Nanobody variants against a streptococcal DUF960 protein

The surface this nanobody covers on its target, a DUF960 domain-containing protein from Streptococcus, is made up of several strands, nearby loops, a little of one helix and the C-terminal tail.

Target sequence: MAFTNTKGRYASFGVVTSLPPELIDVFWEILDNNLKDVFTLDTLLTFQLVNNQGQLSFKYYDKYSKTVIVSDYATKFDPFYPEIVQIIDNNGRETIILPYELDIDL

Starting nanobody sequence: QLQLVESGGGLVQAGGSMRLSCAASRNIILYKKGWHRQAPGKQRELVAKIFFDNTNYADSVKGRFTISRDNTKNTVYLQMNSLKVEDTAVYYCAAREEGSILLYWGQGTQVTVSS

Folding the sequences together gives this model.
Amino acid sequence: MAFTNTKGRYASFGVVTSLPPELIDVFWEILDNNLKDVFTLDTLLTFQLVNNQGQLSFKYYDKYSKTVIVSDYATKFDPFYPEIVQIIDNNGRETIILPYELDIDL
Amino acid sequence: QLQLVESGGGLVQAGGSMRLSCAASRNIILYKKGWHRQAPGKQRELVAKIFFDNTNYADSVKGRFTISRDNTKNTVYLQMNSLKVEDTAVYYCAAREEGSILLYWGQGTQVTVSS
Repeated sequence: MAFTNTKGRYASFGVVTSLPPELIDVFWEILDNNLKDVFTLDTLLTFQLVNNQGQLSFKYYDKYSKTVIVSDYATKFDPFYPEIVQIIDNNGRETIILPYELDIDL
Repeated sequence: QLQLVESGGGLVQAGGSMRLSCAASRNIILYKKGWHRQAPGKQRELVAKIFFDNTNYADSVKGRFTISRDNTKNTVYLQMNSLKVEDTAVYYCAAREEGSILLYWGQGTQVTVSS
């Protein structure tokens, strides 16, 4: 089970240059408060930042149940934010990252 | 295991249009997915890929081809417009789950563009 023995938390260059720090922290809050105790988590988590009537919502896609978890956040949606943000657990090193920074060719 | 089945290929005149479909045997929302092609005597090349709404195209098809998907149907599409004789190839659907090195391929569908 991933995300069970946190040793450090990091944000990639792409994330820190495209998202404000307060939104980066929201991903950790969702992970800690809404996901860890509810779902069996894989080593790679995928979030979509969506426009919910002008406000920012975070969609988590659960690999096993096809369940989409929506977390509304009281801030305006910004189309210049990255659409997809991921969190990867490398043996307790948990990193928020953009898909192109985890680029393995198709 | 994931199975991919292409359809929609055939014969079309230059300047025409064609739409390819790739049906997946299960949900592929979290897969990188797309299309490659291989013309006679040439190496296989990536044509287009999609992950959520992020798309990427080979320079040779930009502006003429559009990749899309319907997650409720587990299907990926390639809309090909303004077709040229040099687009003649076998087109392959490909998919890879994020975080995995395992790449799945379809059997391919022939597209032939006549002048």

All structures and outcomes here are computed, so "help" and "hurt" describe predicted interface quality, untested by experiment. Residues are numbered sequentially along each chain, not by an antibody scheme. Every edit is in the binder, and each variant is built from and compared with the working design, the best one so far. At first that is the starting nanobody, which has no reliable predicted placement on the target.

1. What does D53S, in CDR2, do to the starting design? It is expected to help. The binder now takes up a defined position, with S53 hydrogen bonding to target loop residue E83 through both backbone and side chain. Aspartate would probably be repelled by that glutamate, whereas serine is neutral and offers it a hydroxyl. This variant becomes the working design.

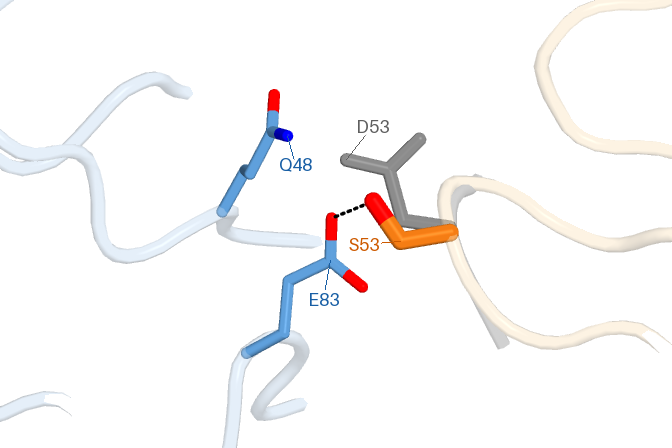
D53S beside target Q48 and E83, with the old side chain in gray, the new one in orange and target residues in blue. Dashes in these pictures mark polar contacts in a single prediction; only those that persist from model to model count as bonds in the text.

2. How does a positive charge fare at the same position, with S53K? The edit is expected to hurt. Serine hydrogen bonds to target E83, but the lysine variant cannot be placed with confidence. Although lysine complements glutamate in charge, it may be too long for a spot that a short side chain already reaches. S53 stays.

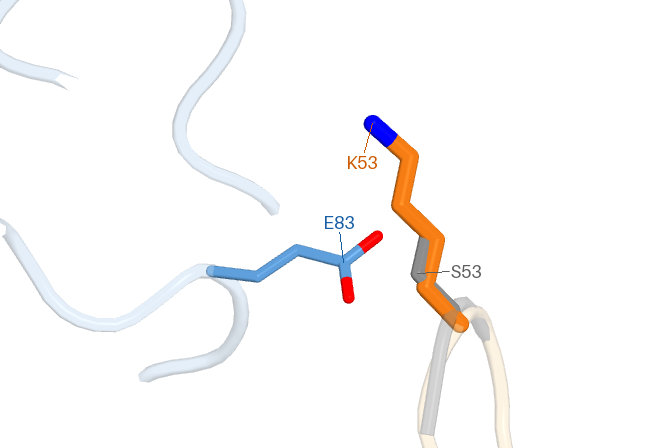
S53K shown with target E83.

3. What follows from F52D, one residue earlier in CDR2? This is expected to hurt badly. Binder F52 lies against T46, Q48, Y61 and I84 on the target's strands, and with aspartate no dependable complex emerges. A small, charged group that prefers water is probably a poor substitute for a ring covering this patch. The working design keeps F52.

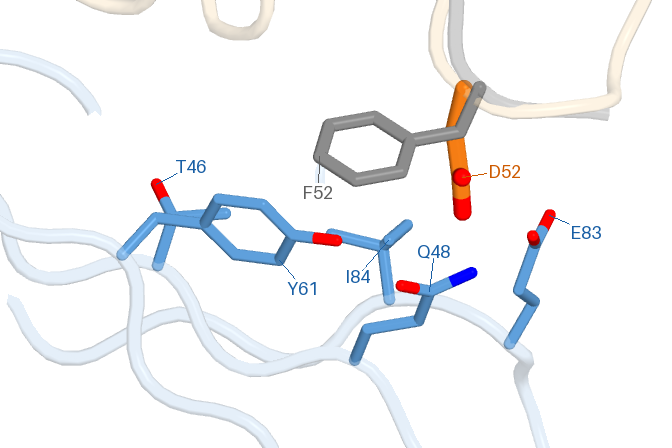
F52D laid onto the earlier design's pose, with target T46, Q48, Y61 and I84.

4. In CDR1, what is the effect of L30N? It is expected to hurt a great deal. The leucine rests on target T46 and Y61, while the asparagine variant has no clear placement. The side chains are similar in size, which suggests that the nonpolar character of leucine is what suits this surface. L30 is retained.

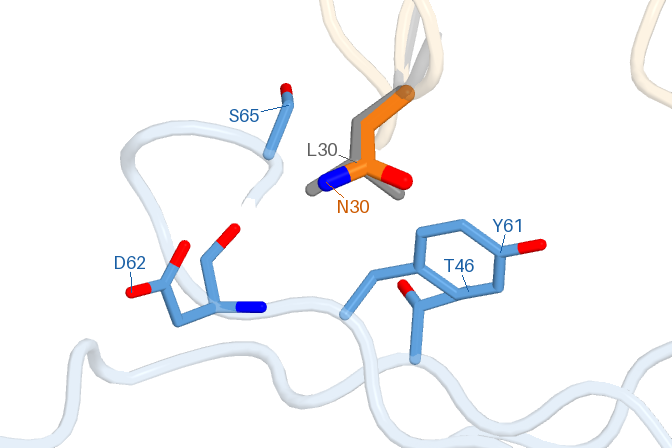
L30N overlaid on the earlier pose, near target T46, Y61, D62 and S65.

5. Does the neighbouring CDR1 edit I29F help or hurt? It is expected to hurt. Binder I29 packs against target Y61, and with phenylalanine the arrangement of the proteins becomes uncertain. Aromatic rings can stack on tyrosine, but this one may be too large or too flat for the available space. The edit is dropped.

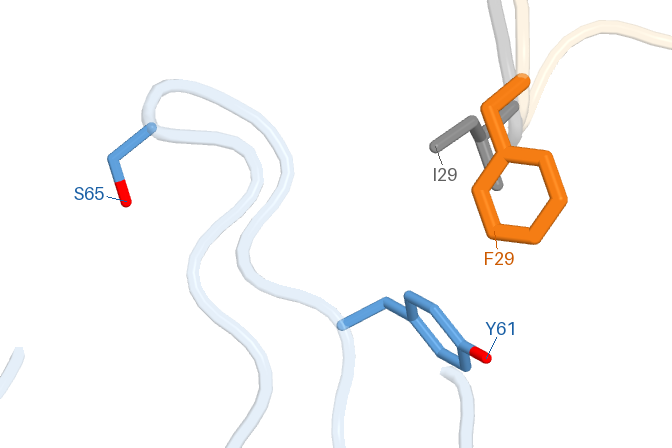
I29F shown with target Y61 and S65.

6. What happens when K49R in CDR2 is combined with A94W in CDR3? Together they are expected to hurt severely. Binder K49 forms a salt bridge with target D105 and lies against the terminal L106, which binder A94 just grazes. The variant loses its defined position. Both replacements are larger and might crowd the target's tail, though their effects cannot be separated. Neither is kept.

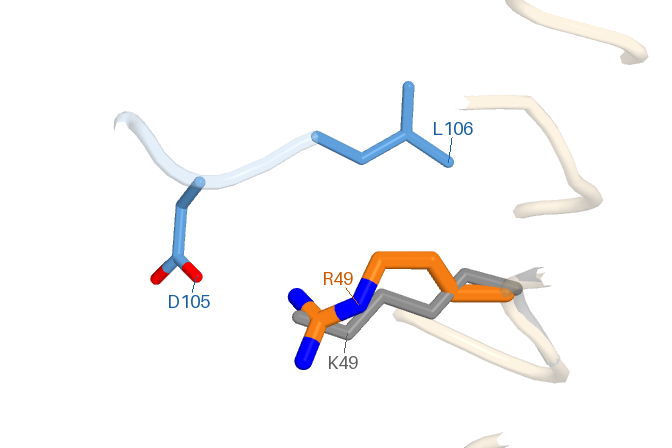
K49R superimposed on the earlier pose, with target D105 and L106.

7. How does an aromatic ring do in CDR2, with S53F? The exchange is expected to hurt. It removes the hydroxyl that bonds to target E83, and no convincing complex is predicted. Since aspartate, lysine and phenylalanine all rank below serine, the position seems to prefer a small, neutral hydrogen-bond donor. The working design is unchanged.

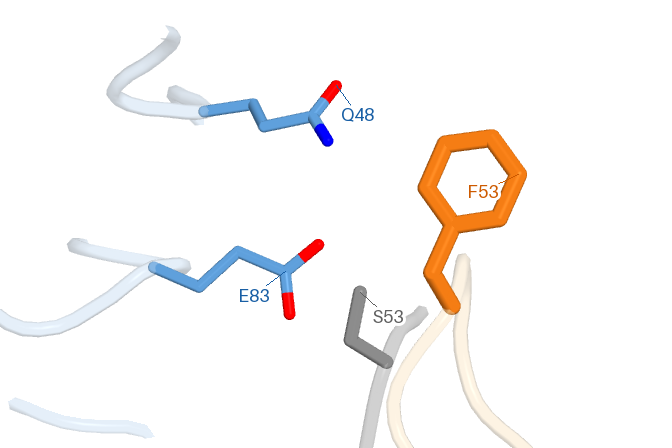
S53F shown with target Q48 and E83.

8. What comes of K32Y in CDR1 together with F52Y and N54T in CDR2? The set is expected to help. Where N54 only brushes target E83, T54 hydrogen bonds to it through backbone and side chain. Y52 keeps the packing against target T46, Q48 and I84, though not Y61. Position 32 trades faint contact with target I104 and L106 for faint contact with Q86, P99 and L106. Elsewhere, binder F51 settles against target T46 and I84, binder R96 gains a hydrogen bond to the backbone of target I104, and binder L30 leaves target T46. Another hydroxyl facing E83 is a plausible benefit, but no edit is tested alone. All three are carried forward.

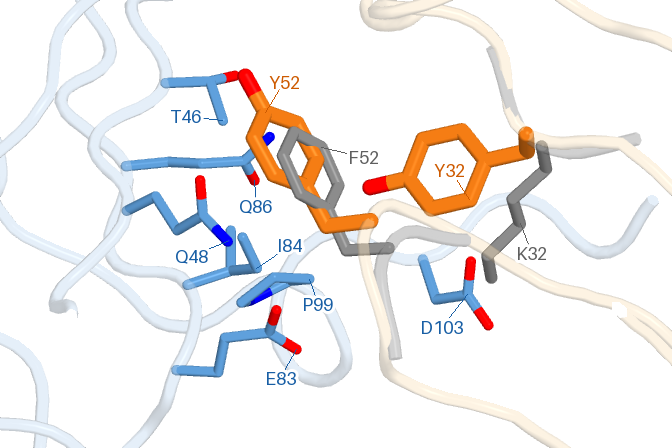
F52Y and K32Y among target T46, Q48, I84, Q86 and P99.

9. What does shortening a CDR3 side chain with E98S do? It is expected to help. Glutamate packs against target L44 and hydrogen bonds to T46 and Q86. Serine keeps only the Q86 bond and adds one to target D103, while binder H36 loses its packing against target L106. Removing a negative charge near the acidic tail may outweigh the lost contacts. S98 joins the working design.

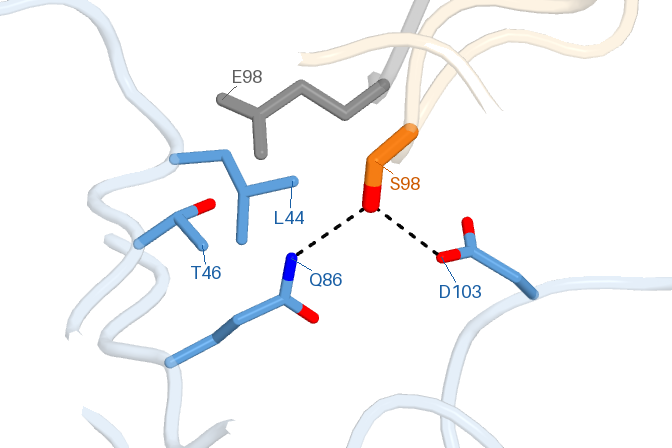
E98S shown with target L44, T46, Q86 and D103.

10. How does a variant with G34L in CDR1 and R96K and S100T in CDR3 compare? It is expected to hurt greatly. In the working design, R96 hydrogen bonds to the backbone of target I104 and lies against I104 and L106. Binder G34 skims target L106, and binder S100 makes no lasting contact. The variant has no trustworthy placement. Leucine might crowd the tail, or lysine might fail to reproduce arginine's contacts, but the cause is unresolved. All three are discarded.

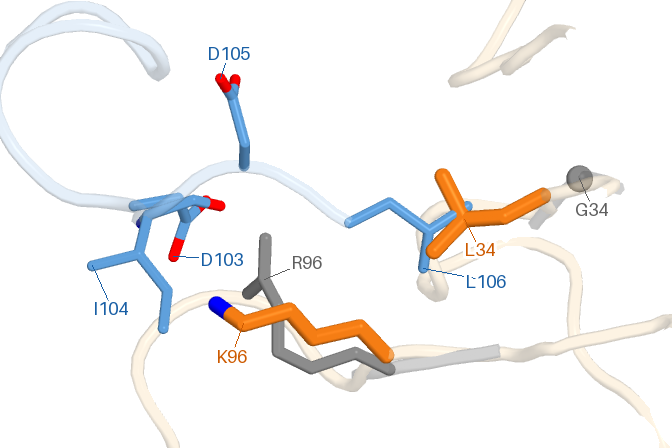
R96K and G34L laid onto the earlier pose, beside target D103, I104, D105 and L106.

11. What about I29V in CDR1 paired with Y52D in CDR2? The pair is expected to hurt badly. Valine trims the side chain that meets target Y61, and aspartate removes the ring covering target T46, Q48 and I84. No reliable complex remains. Aspartate at 52 is damaging alone in variant 3, so it could explain this result, leaving the effect of valine unknown. I29 and Y52 stay.

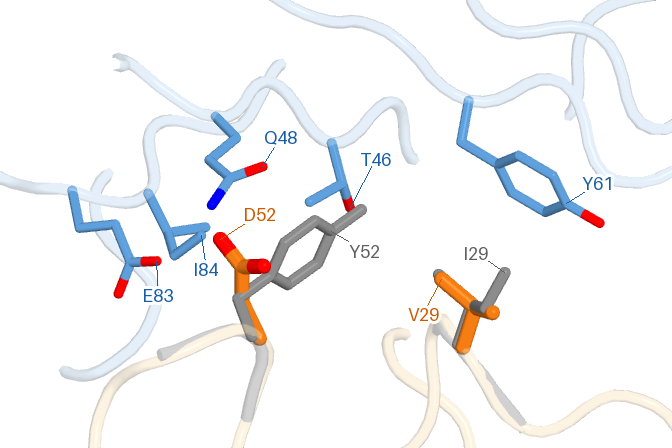
Y52D and I29V overlaid on the earlier pose, with target T46, Q48, Y61 and I84.

12. What is the result of placing proline in CDR2 with F51P? This edit is expected to hurt severely. The phenyl ring sits against target T46 and I84, and the proline variant finds no settled position. Proline both removes the ring and restricts the backbone, and either change could matter. F51 remains.

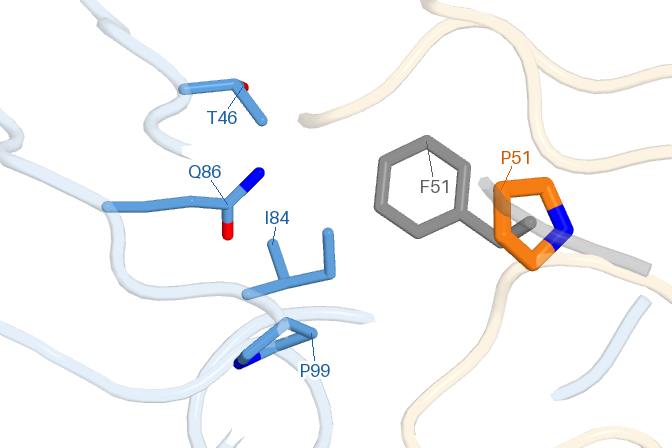
F51P superimposed on the earlier pose, near target T46, I84, Q86 and P99.

13. How do the CDR1 edits N27E and Y32F fare together? They are expected to help. E27 preserves asparagine's hydrogen bond to target Y61, packs against that ring and adds a salt bridge with target K66. Y32, which by now hydrogen bonds to target D103, gives up that bond on becoming phenylalanine but keeps its packing there. Binder H36 also regains its contact with target L106. The new charge pair is a reasonable explanation, although neither edit is isolated. Both enter the working design.

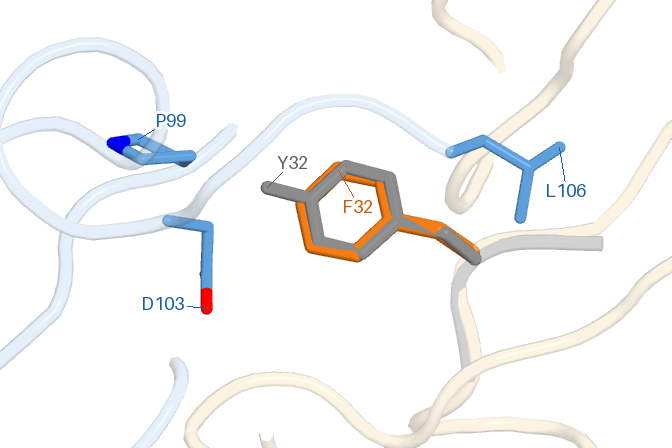
Y32F shown with target P99, D103 and L106.

14. What does adding a side chain in CDR3 with G99Y do? It is expected to hurt. Tyrosine retains glycine's backbone hydrogen bond to target D103 and adds packing against target I88 and L102, while binder R96 stops packing against target I104. These contacts do not clearly explain the result, though the loop may benefit from glycine's conformational freedom. The binder keeps G99.

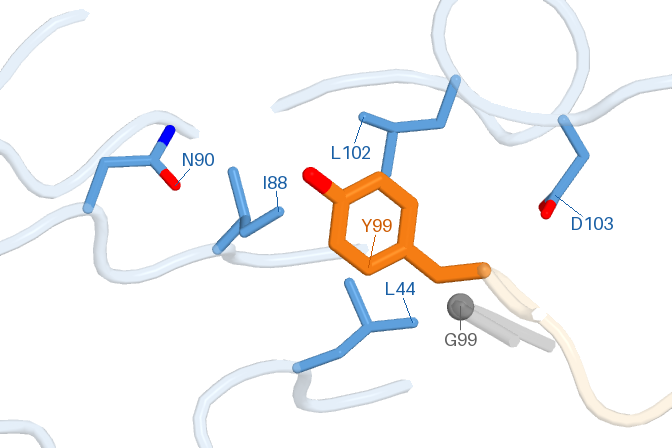
G99Y shown with target I88, L102 and D103.

15. Suppose E27N and F32R in CDR1 accompany T54D in CDR2: what then? The combination is expected to hurt a great deal. R32 keeps the packing against target D103 and adds a salt bridge to it, but N27 loses the bridge to target K66 and only grazes Y61. D54 gives up threonine's hydrogen bonds to target E83, plausibly through repulsion. Binder F51 also comes away from target T46 and I84, and binder E97 ends up near the like-charged target D42. The combined losses appear to outweigh the new salt bridge, and none of the edits is adopted.

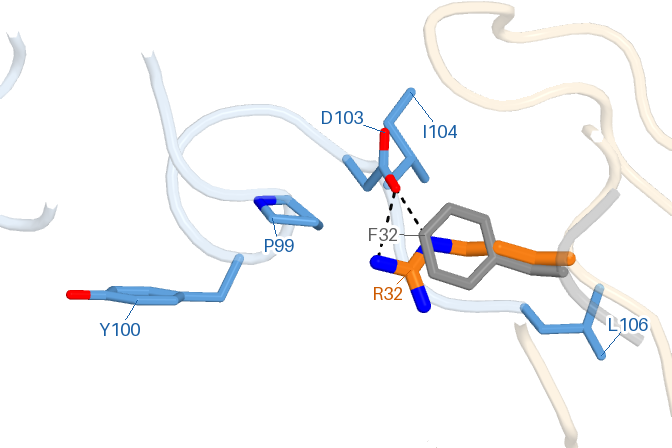
F32R shown with target P99, Y100, D103, I104 and L106.

16. How does threonine serve in CDR2, with F51T? It is expected to hurt greatly. Without the ring that meets target T46 and I84, the binder's position is uncertain. Threonine lacks proline's backbone restriction, so this result and variant 12 together point to the loss of a large nonpolar side chain. The edit is set aside.

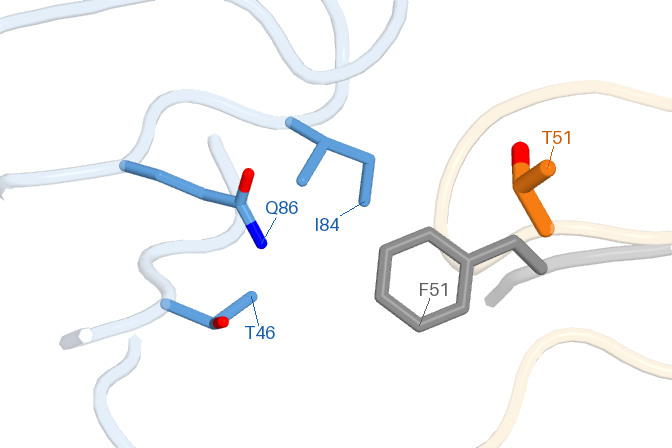
F51T laid onto the earlier pose, with target T46, I84 and Q86.

17. What follows when S53F in CDR2 comes with A95L and S98D in CDR3? These edits are expected to hurt severely. Binder S53 hydrogen bonds to target E83, S98 does so to target Q86 and D103, and A95 lightly touches target L106. The variant yields no credible complex. S53F is already unfavorable alone, while aspartate may repel D103 and leucine may crowd the tail, but each edit's share is unknown. The working design stands.

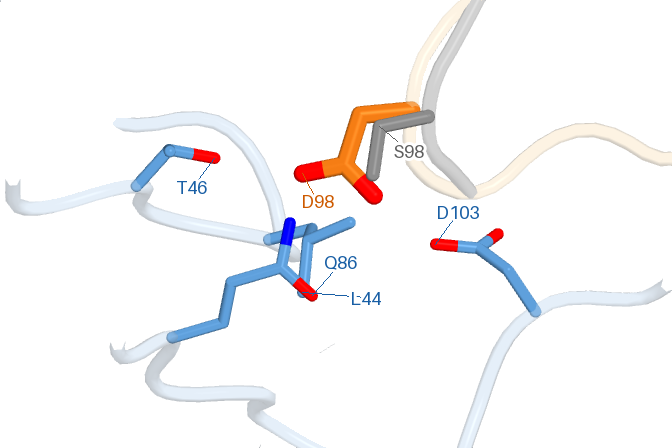
S98D overlaid on the earlier pose, near target L44, T46, Q86 and D103.

18. What does glycine do in CDR2, with F51G? The change is expected to hurt badly. No side chain is left to cover target T46 and I84, and the binder cannot be reliably positioned. Proline, threonine and glycine have very different backbone preferences yet fare alike, which strengthens the inference that the ring's packing matters. F51 is kept.

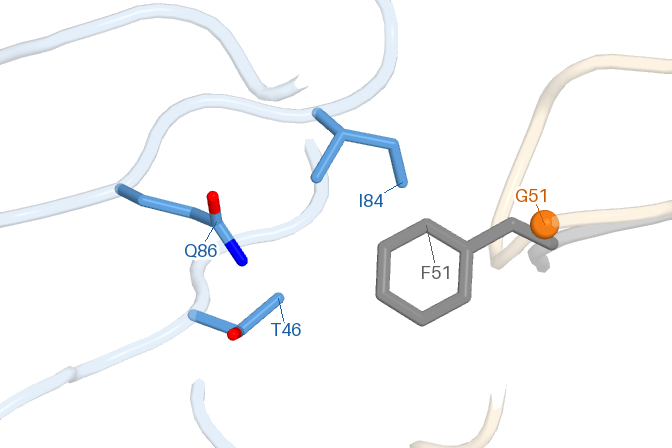
F51G superimposed on the earlier pose, with target T46, I84 and Q86.

19. How does S53Y in CDR2 fare alongside I101L in CDR3? The pair is expected to hurt greatly. Binder S53 hydrogen bonds to target E83, whereas I101 only brushes target I104, and the variant has no well-defined placement. Tyrosine carries its hydroxyl much farther out than serine does. Excess bulk would fit the other results at 53, although I101L may contribute. Neither edit is taken up.

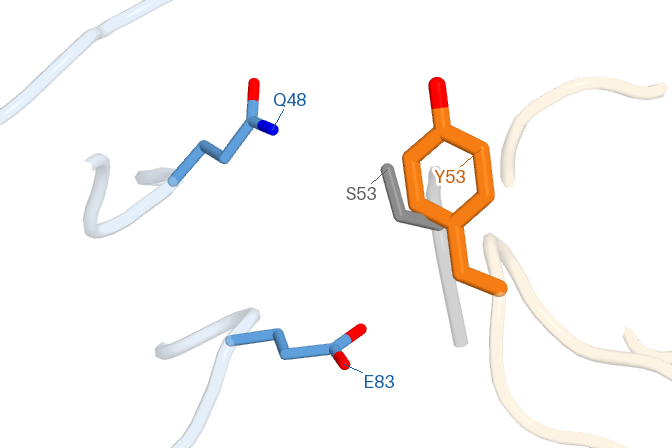
S53Y shown with target Q48 and E83.

The best design overall is variant 13, whose predicted interface is confident and ranks far above that of the start. Relative to the starting sequence, it carries N27E, K32F, F52Y, D53S, N54T and E98S.

Final sequence: QLQLVESGGGLVQAGGSMRLSCAASREIILYFKGWHRQAPGKQRELVAKIFYSTTNYADSVKGRFTISRDNTKNTVYLQMNSLKVEDTAVYYCAARESGSILLYWGQGTQVTVSS

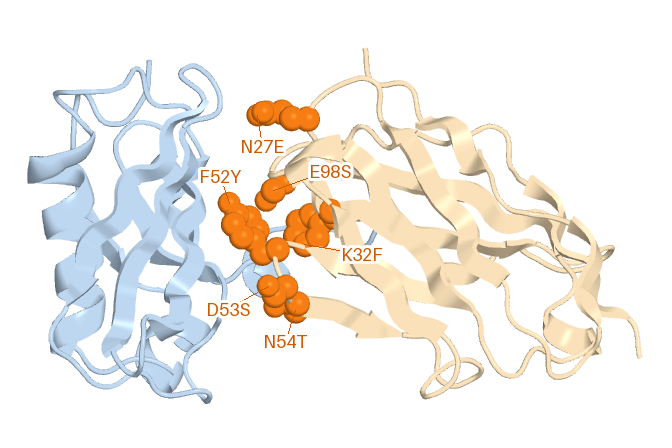
The whole final complex, with the target in pale blue, the binder in pale orange and side chains that differ from the start as orange spheres.

Over the target's strands, the predictions favor nonpolar and aromatic side chains. Binder F51 and Y52 cover target T46 and I84, with Y52 also reaching Q48, while the aliphatic I29 and L30 rest on target Y61. Beside this patch they favor small, neutral hydroxyl residues facing the target's acids: S53 and T54 at target E83, and S98 at target Q86 and D103.

Around the target's tail, the favored design pairs binder K49 with target D105 and binder R96 with target D103 and the I104 backbone. Binder F32 and the backbone of G99 also meet D103, and binder H36, K49 and A94 surround target L106. Elsewhere, binder E27 and E97 form salt bridges with target K66 and K63, respectively. Several of these residues change only in combination or not at all, so their individual importance is less certain.

The predictions argue most strongly against replacing binder residues 30, 51 or 52 with small or polar ones. They also disfavor bulky side chains at 53, phenylalanine at 29 and tyrosine at 99. More tentatively, they suggest avoiding acidic residues opposite target E83 or D103, and leaving room for target L106 by keeping binder positions 34, 94 and 95 small.